# Varying a nanobody against a bacterial antibiotic biosynthesis monooxygenase

A histidine, whose ring can both pack against hydrophobic groups and form hydrogen bonds, lay in a helical stretch of the target, a bacterial antibiotic biosynthesis monooxygenase. Acidic and nonpolar residues around it made up the site facing the binder, a nanobody.

Target sequence: MISVVATITAREGGLPELLEHINDNLPSVRAEHGCIEYLPMVDAESGMAAQVNDSNVVIMLEKWETMEALHDHAIAPHMLDYREKVKDIVQSVSLKVLEPA

Starting nanobody: EVQLVESGGGLVKPGGSLRLSCAASGFSVSRYLTAWFRQAPGKEREFVSAILTEFFIKYADSVKGRFTISRDNAKNSLYLQMNSLRAEDTAVYYCAASKRGSGFYEPSRIDVWGQGTLVTVSS

Modelled complex:
């Protein structure tokens, strides 16, 4: 099992548009072989003082059965099409690819 | 119509450098796993390096630290910078592409092959 945390930063004011494209792509990603979870997440209102907030960031929480599934995901046609659609919205992507300790 | 064409092979002394180029036509290199393989005389074709995205680049252990793969999407081209060349690097080098991101170590999983360019490392 491979877990991924992708931190995606949108340009100022771009997060709603980015989320629309992410949500449109969800059925295709979740149908991929080896996709266990694929969840777009935004800041919750927790009241916790230590919480870091960023209104232009979406976090993707992902789980994949194998590294091979993650590699196939990276160049799946719907992912390539999605990246083209959001290229002028996304400022940066940071990835953590993780396995159980 | 889908083609990969390698260039830049030649004769070089041990410790030298070469830069291989691979021009793609009929598809965009940015939409494929792209890779270099090599085949030494009397040996099977073996994995050298692959680039899947800017976030994933893989090297065979035998070339790590000496070879650098890169891709120029605007020129639709793949490159292999080969430094500190050794006699055992002598081979025909092949540019390769696959529609799938997995299984890139295996020649049978490759969808498109170039014709190859010969690299000879000799005193």
């Amino acid at each position: 099992m491979i877990s991924v945390v992708a931190t995606i930063t949108a340009r100022e004011g771009g997060l709603p548009e980015l989320l629309e494209h992410i949500n449109d792509n969800l059925p295709s990603v979740r149908a991929e072989h080896g996709c266990i979870e694929y969840l777009p997440m935004v800041d919750a209102e927790s009241g916790m003082a230590a919480q870091v907030n960023d209104s232009n960031v979406v976090i993707m929480l992902e789980k994949w059965e194998t590294m091979e599934a993650l590699h196939d995901h990276a160049i799946a046609p719907h992912m390539l099409d999605y990246r083209e659609k959001v290229k002028d919205i996304v400022q940066s992507v940071s990835l953590k690819v993780l396995e159980p300790a | 119509e889908v083609q990969l064409v390698e260039s830049g092979g030649g004769l070089v002394k041990p410790g030298g450098s070469l830069r291989l180029s691979c021009a793609a036509s009929g598809f965009s290199v940015s939409r494929y796993l792209t890779a270099w393989f090599r085949q030494a005389p009397g040996k099977e074709r073996e994995f050298v390096s692959a680039i899947l995205t800017e976030f994933f680049i893989k090297y065979a252990d035998s070339v790590k630290g000496r070879f650098t793969i890169s891709r120029d999407n605007a020129k639709n081209s793949l490159y292999l910078q080969m430094n500190s060349l050794r006699a055992e690097d002598t081979a025909v080098y092949y540019c390769a592409a696959s529609k799938r991101g997995s299984g890139f170590y295996e020649p049978s999983r490759i969808d498109v092959w170039g014709q190859g360019t010969l690299v000879t490392v000799s005193s």

All structures were modeled rather than measured, so every effect on binding described here is a prediction. Residues are numbered sequentially along each chain, not by an antibody scheme.

Initially that histidine, target His71, lay against binder Leu52 in the CDR2 loop and Phe104 in CDR3. Binder Gly101 and Ser102 hydrogen-bonded to target Asp72, and Ser102 also rested on target Glu68. In CDR1, Arg31 met target Leu80 and formed a salt bridge with Asp81, while Phe55 of CDR2 covered the target's strand residues Val93 and Leu95. Each trial mutated the parent sequence, meaning the best nanobody so far, and was judged against it.

## Trial 1: Thr53→Trp and Arg100→Lys

Thr53 in CDR2 grazed target Ala74 and Ile75, and Arg100 in CDR3 grazed target Asp72 and Ile75. Changing them to tryptophan and lysine was strongly disfavored by the calculation. The variant could not be placed reliably on the target. The bulky indole may have crowded the helix, but neither mutation was tested alone.

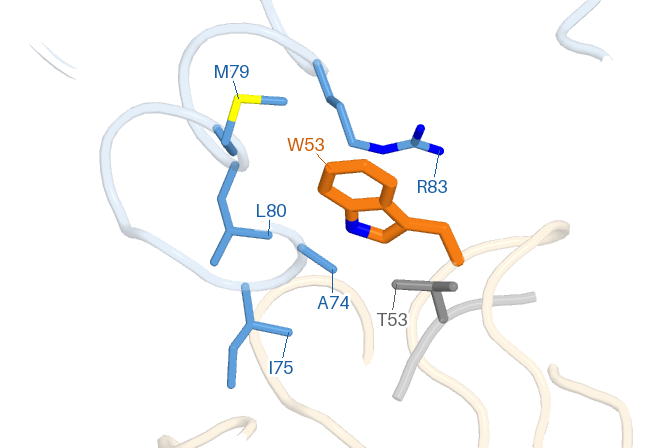
Thr53→Trp is shown with the old side chain in gray, the new one in orange, and target Ala74, Ile75, Met79, Leu80 and Arg83 in blue. In every panel, a dashed line is a polar contact in that particular model; a bond that most other predictions lack is treated as absent in the text.

## Trial 2: Leu33→Ala

Leu33 in CDR1, in faint contact with target Ile75, was shortened to alanine. The calculation strongly favored this mutation, and it entered the parent sequence. Ala33 still only brushed Ile75, but binder Tyr105 now lay against target Glu68 and hydrogen-bonded to its backbone and to target His71. Removing bulk probably let the neighboring loops settle better, so the benefit appeared away from the mutated residue.

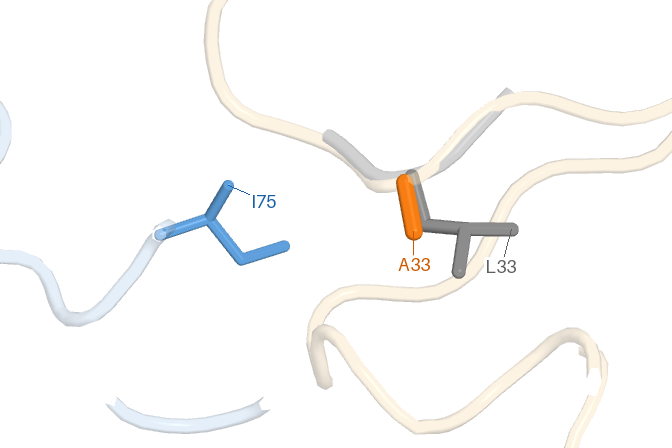
Leu33→Ala is shown beside target Ile75.

## Trial 3: Phe104→Leu and Tyr105→Trp

Two CDR3 aromatics changed together. Phe104 had only skimmed target His71, whereas Tyr105 had packed and hydrogen-bonded with both Glu68 and His71 of the target. The pair was disfavored. Leu104 made no lasting contact, and Trp105 kept the His71 interactions but lost Glu68. An indole probably could not stand in for the tyrosine hydroxyl, although removing the phenylalanine ring may also have mattered.

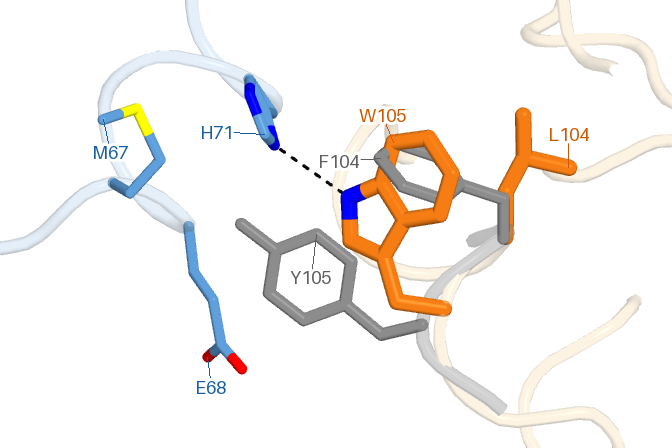
Phe104→Leu and Tyr105→Trp appear with target Met67, Glu68 and His71.

## Trial 4: Phe104→Trp

Phe104, at the fringe of target His71, was enlarged to tryptophan. The calculation was essentially indifferent, and the parent sequence stayed. Trp104 packed more fully on His71, but binder Thr53 eased off target Ala74, and binder Phe55 off target Val93. A gain in one loop seemed to be offset in another.

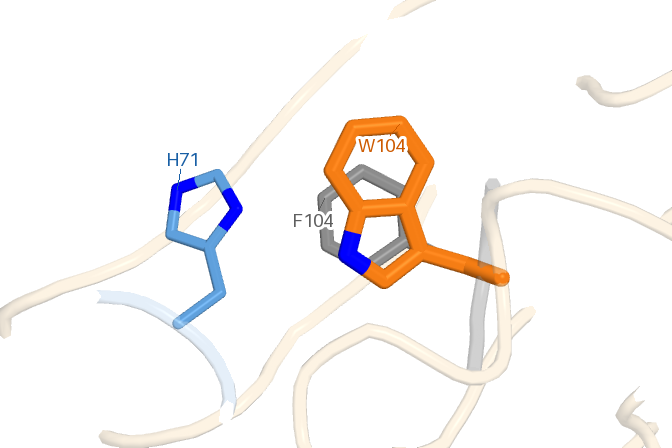
Phe104→Trp is drawn next to target His71.

## Trial 5: Lys58→Tyr and Lys99→Gln

Lys58 in CDR2 had no stable partner on the target, and Lys99 in CDR3 just reached target Ile75. Their replacement by tyrosine and glutamine was favored, and both mutations were carried forward.

Tyr58 packed against target His71 and hydrogen-bonded to it, while Gln99 remained marginal. Binder Phe56 gained contact with target Leu70, and Tyr105 gave up its hydrogen bonds and its packing on Glu68. A tyrosine's ring and hydroxyl suit histidine, making Tyr58 a plausible contributor, but its effect was not separated from that of Gln99.

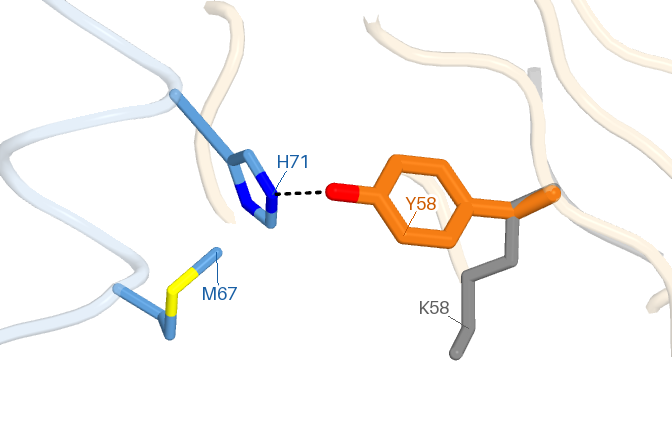
Lys58→Tyr is shown with target Met67 and His71.

## Trial 6: Tyr105→Leu

Tyr105, by now only brushing target Glu68, became leucine. The calculation disfavored the change. Although Leu105 packed against target Glu68 and His71, binder Phe56 lost its own contact with His71. The new packing may have come at the expense of a more useful interaction.

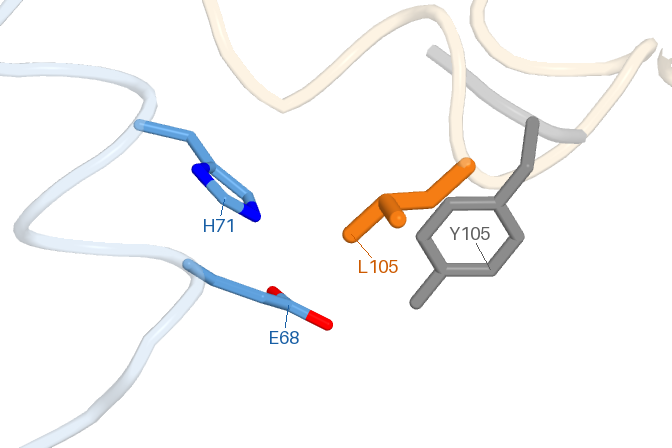
Tyr105→Leu appears beside target Glu68 and His71.

## Trial 7: Gly101→Ala

Gly101 in CDR3 hydrogen-bonded through its backbone to target Asp72. Adding a methyl group to make alanine was strongly disfavored, and no dependable model of the complex emerged. Glycine fits tight spaces and adopts backbone angles that strain other residues, and either property could have been needed here.

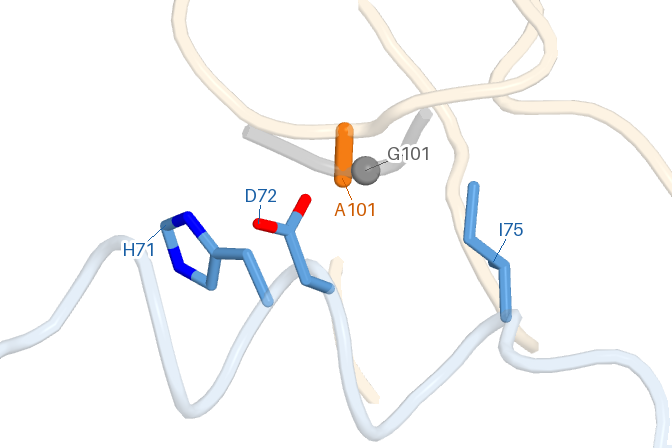
Gly101→Ala is drawn with target His71, Asp72 and Ile75.

## Trial 8: Leu52→Thr and Arg100→Tyr

Leu52 rested on target His71, and Arg100 at this stage formed a salt bridge with target Asp72. The calculation heavily disfavored swapping them for threonine and tyrosine. The nanobody's placement became uncertain. Less hydrophobic surface at 52, a rigid neutral ring at 100, or both could have been responsible.

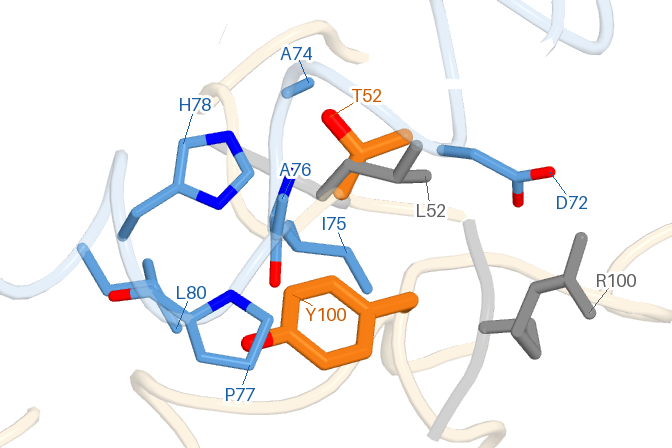
Leu52→Thr and Arg100→Tyr are overlaid on the parent sequence's pose, with target residues including Asp72, Ala74, Ile75 and Pro77.

## Trial 9: Thr53→Ser

Thr53, which sat against target Ala74, was trimmed to serine. This was strongly disfavored. Ser53 held no persistent contact with the target. Since serine keeps the hydroxyl, the missing methyl group probably mattered, either by packing on the alanine or by steadying the shape of CDR2.

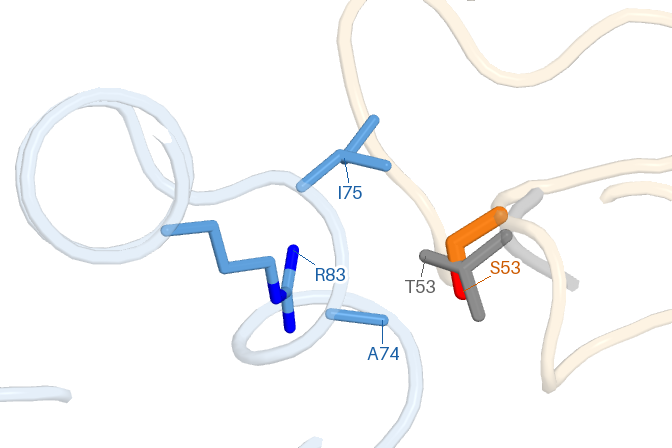
Thr53→Ser is shown near target Ala74, Ile75 and Arg83.

## Trial 10: Gly101→His

Histidine replaced Gly101, the backbone partner of target Asp72. The calculation disfavored it by a wide margin, and gave no trustworthy arrangement of the complex. A histidine can hydrogen-bond to aspartate in principle, but the loop apparently could not accommodate it.

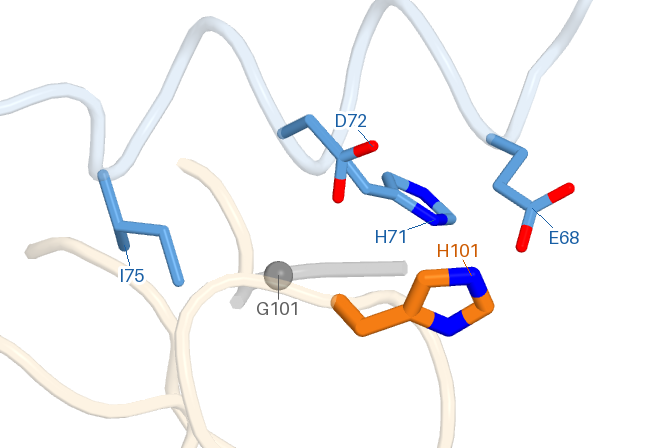
Gly101→His appears among target Glu68, His71, Asp72 and Ile75.

## Trial 11: Gly101→Tyr

The same glycine, with its bond to target Asp72, was changed to tyrosine. This too was strongly disfavored, leaving the binding geometry unresolved. Small, polar and aromatic replacements had now fared alike, suggesting that the difficulty lay in having a side chain at all.

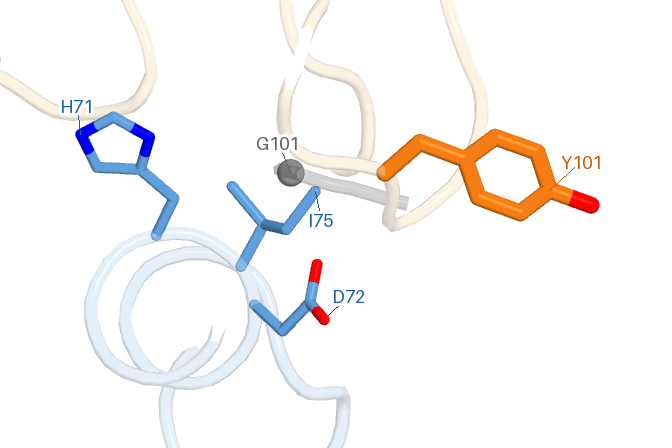
Gly101→Tyr is shown with target His71, Asp72 and Ile75.

## Trial 12: Arg100→Thr

Arg100, salt-bridged to target Asp72, became the short, neutral threonine. The variant was neither favored nor disfavored, so arginine stayed. Thr100 only skimmed target Asp72 and Ile75, while binder Tyr105 regained packing on Glu68 and His71 and a hydrogen bond to His71. Either these contacts compensated, or the salt bridge was worth little, as is common where water competes for the charges.

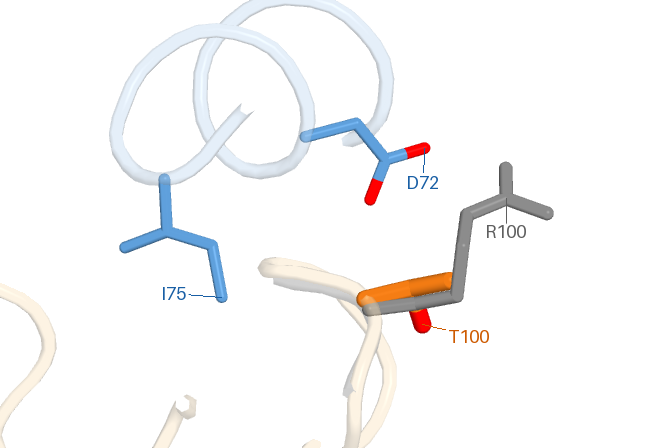
Arg100→Thr is drawn beside target Asp72 and Ile75.

## Trial 13: Ser98→Gly

Ser98, near the start of CDR3 and scarcely in contact with target Ile75, became glycine. The calculation strongly disfavored the mutation, and the nanobody could no longer be positioned with confidence. So slight a contact did not explain the result. Glycine may have loosened the base of the loop.

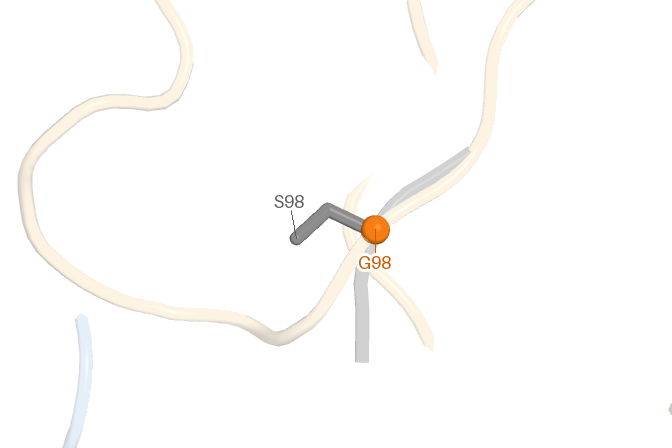
Ser98→Gly is overlaid on the parent sequence's pose, with no target residue near enough to draw.

## Trial 14: Phe56→Leu and Phe104→Leu

Phe56 in CDR2 spanned target Leu70, His71 and Ala74, and Phe104 lay on His71. Converting both to leucine was heavily disfavored. Leu56 merely grazed Ala74, Leu104 had no stable contact, and binder Phe55 lost its packing on target Leu95. Renewed contacts from Tyr105 to Glu68 and His71 did not make up the difference. Leucine probably could not cover the helix as a broad ring did, though each mutation's share remained unknown.

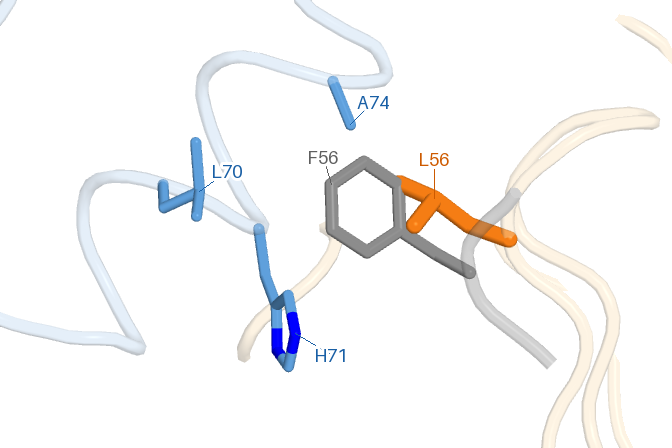
Phe56→Leu is shown against target Leu70, His71 and Ala74.

## Trial 15: Leu52→Ile

Leu52, lying against target His71, was exchanged for its isomer isoleucine. The calculation favored the exchange, which joined the parent sequence. Ile52 reached target Ile75 as well as His71.

Contacts also shifted around target Glu68: binder Arg100 gained a salt bridge to it, and Tyr105 packed against it and bonded to its backbone. Meanwhile Ser102 lost its packing on Glu68, as did Phe104 on His71. Branching closer to the backbone seemed to fit the helix better and may have helped reseat CDR3.

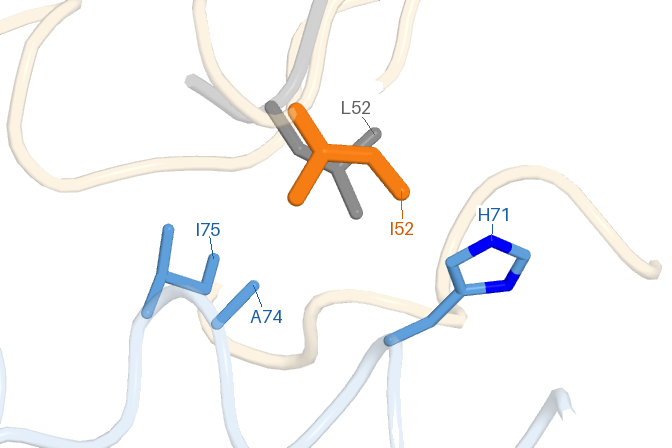
Leu52→Ile appears with target His71, Ala74 and Ile75.

## Trial 16: Ser102→Arg and Arg109→Lys

In CDR3, Ser102 held target Asp72 through backbone and side-chain hydrogen bonds, and Arg109 formed a salt bridge with target Glu68. Introducing arginine and lysine, respectively, was disfavored.

Arg102 kept the backbone bond, formed a salt bridge with Asp72 and lay against both acids, while Phe104 returned to His71. However, Lys109 made no lasting contact, and Arg100 and Tyr105 lost their hold on Glu68. Those losses probably outweighed the new charge pair.

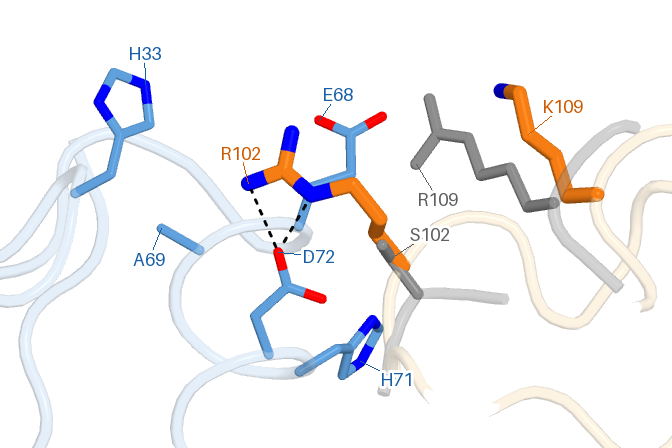
Ser102→Arg and Arg109→Lys are drawn with target His33, Glu68, Ala69, His71 and Asp72.

## Trial 17: Ser98→Met and Arg100→Lys

Ser98 lightly touched target Ile75, while Arg100 bridged target Glu68 and Asp72. With methionine and lysine in their places, the variant was disfavored by the calculation. Met98 remained peripheral, and Lys100 formed neither salt bridge. Tyr105 lost its hydrogen bonds and its packing on Glu68, although Ser102 and Phe104 recovered packing. Lysine may have spanned the acids less well than arginine's broad guanidinium, but threonine had been tolerated earlier, so disturbance from Met98 was also plausible.

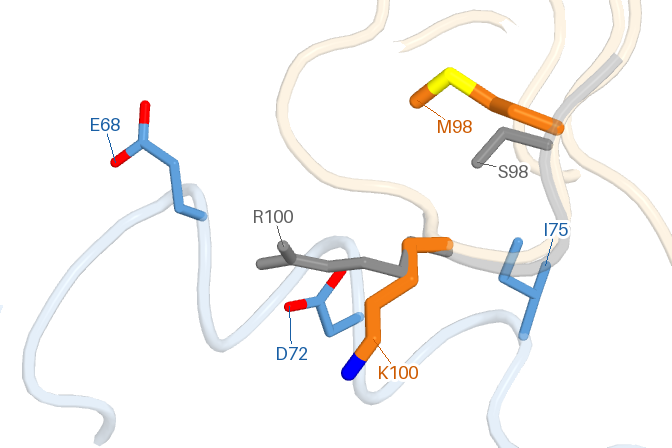
Ser98→Met and Arg100→Lys are shown with target Glu68, Asp72 and Ile75.

## The resulting design

The best design overall came from trial 15 and carried Leu33→Ala, Leu52→Ile, Lys58→Tyr and Lys99→Gln. The calculation strongly favored it over the start, and its interface was predicted with confidence.

Final nanobody: EVQLVESGGGLVKPGGSLRLSCAASGFSVSRYATAWFRQAPGKEREFVSAIITEFFIYYADSVKGRFTISRDNAKNSLYLQMNSLRAEDTAVYYCAASQRGSGFYEPSRIDVWGQGTLVTVSS

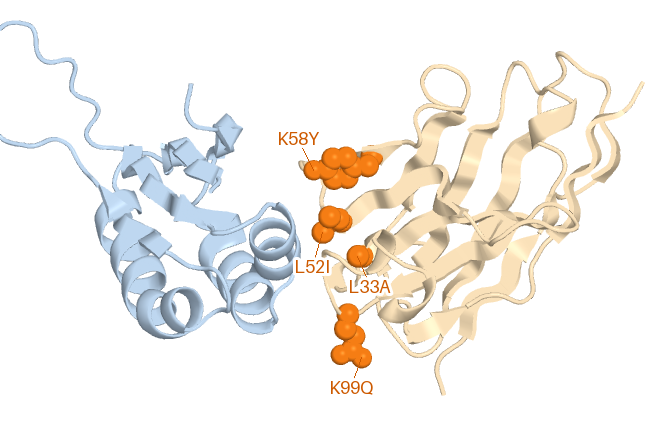
The whole final complex is shown with the target in pale blue, the binder in pale orange, and side chains that differ from the start as orange spheres.

## What this target wanted from a binder

The predictions favored surrounding target His71 with hydrophobic and aromatic side chains: isoleucine at binder position 52, phenylalanine at 56, and tyrosines at 58 and 105 that could both pack and hydrogen-bond. They preferred threonine at 53, against target Ala74, and the small alanine over leucine at 33. Binder Arg31 and Phe55 extended the interface to target Leu80, Asp81, Val93 and Leu95, but were never varied.

At the target's acidic Glu68 and Asp72, the predictions favored a CDR3 with glycine at 101 and serine at 98. Ser102 supplied hydrogen bonds and Arg100 and Arg109 supplied salt bridges, although threonine at 100 did about as well when tried.

The clearest changes to avoid were a side chain at 101, glycine at 98, serine at 53 and leucine at 105, along with the paired loss of the rings at 56 and 104. Added bulk or charge did not reliably improve predicted binding, probably because a new contact helped only when the surrounding loops still fitted the helix.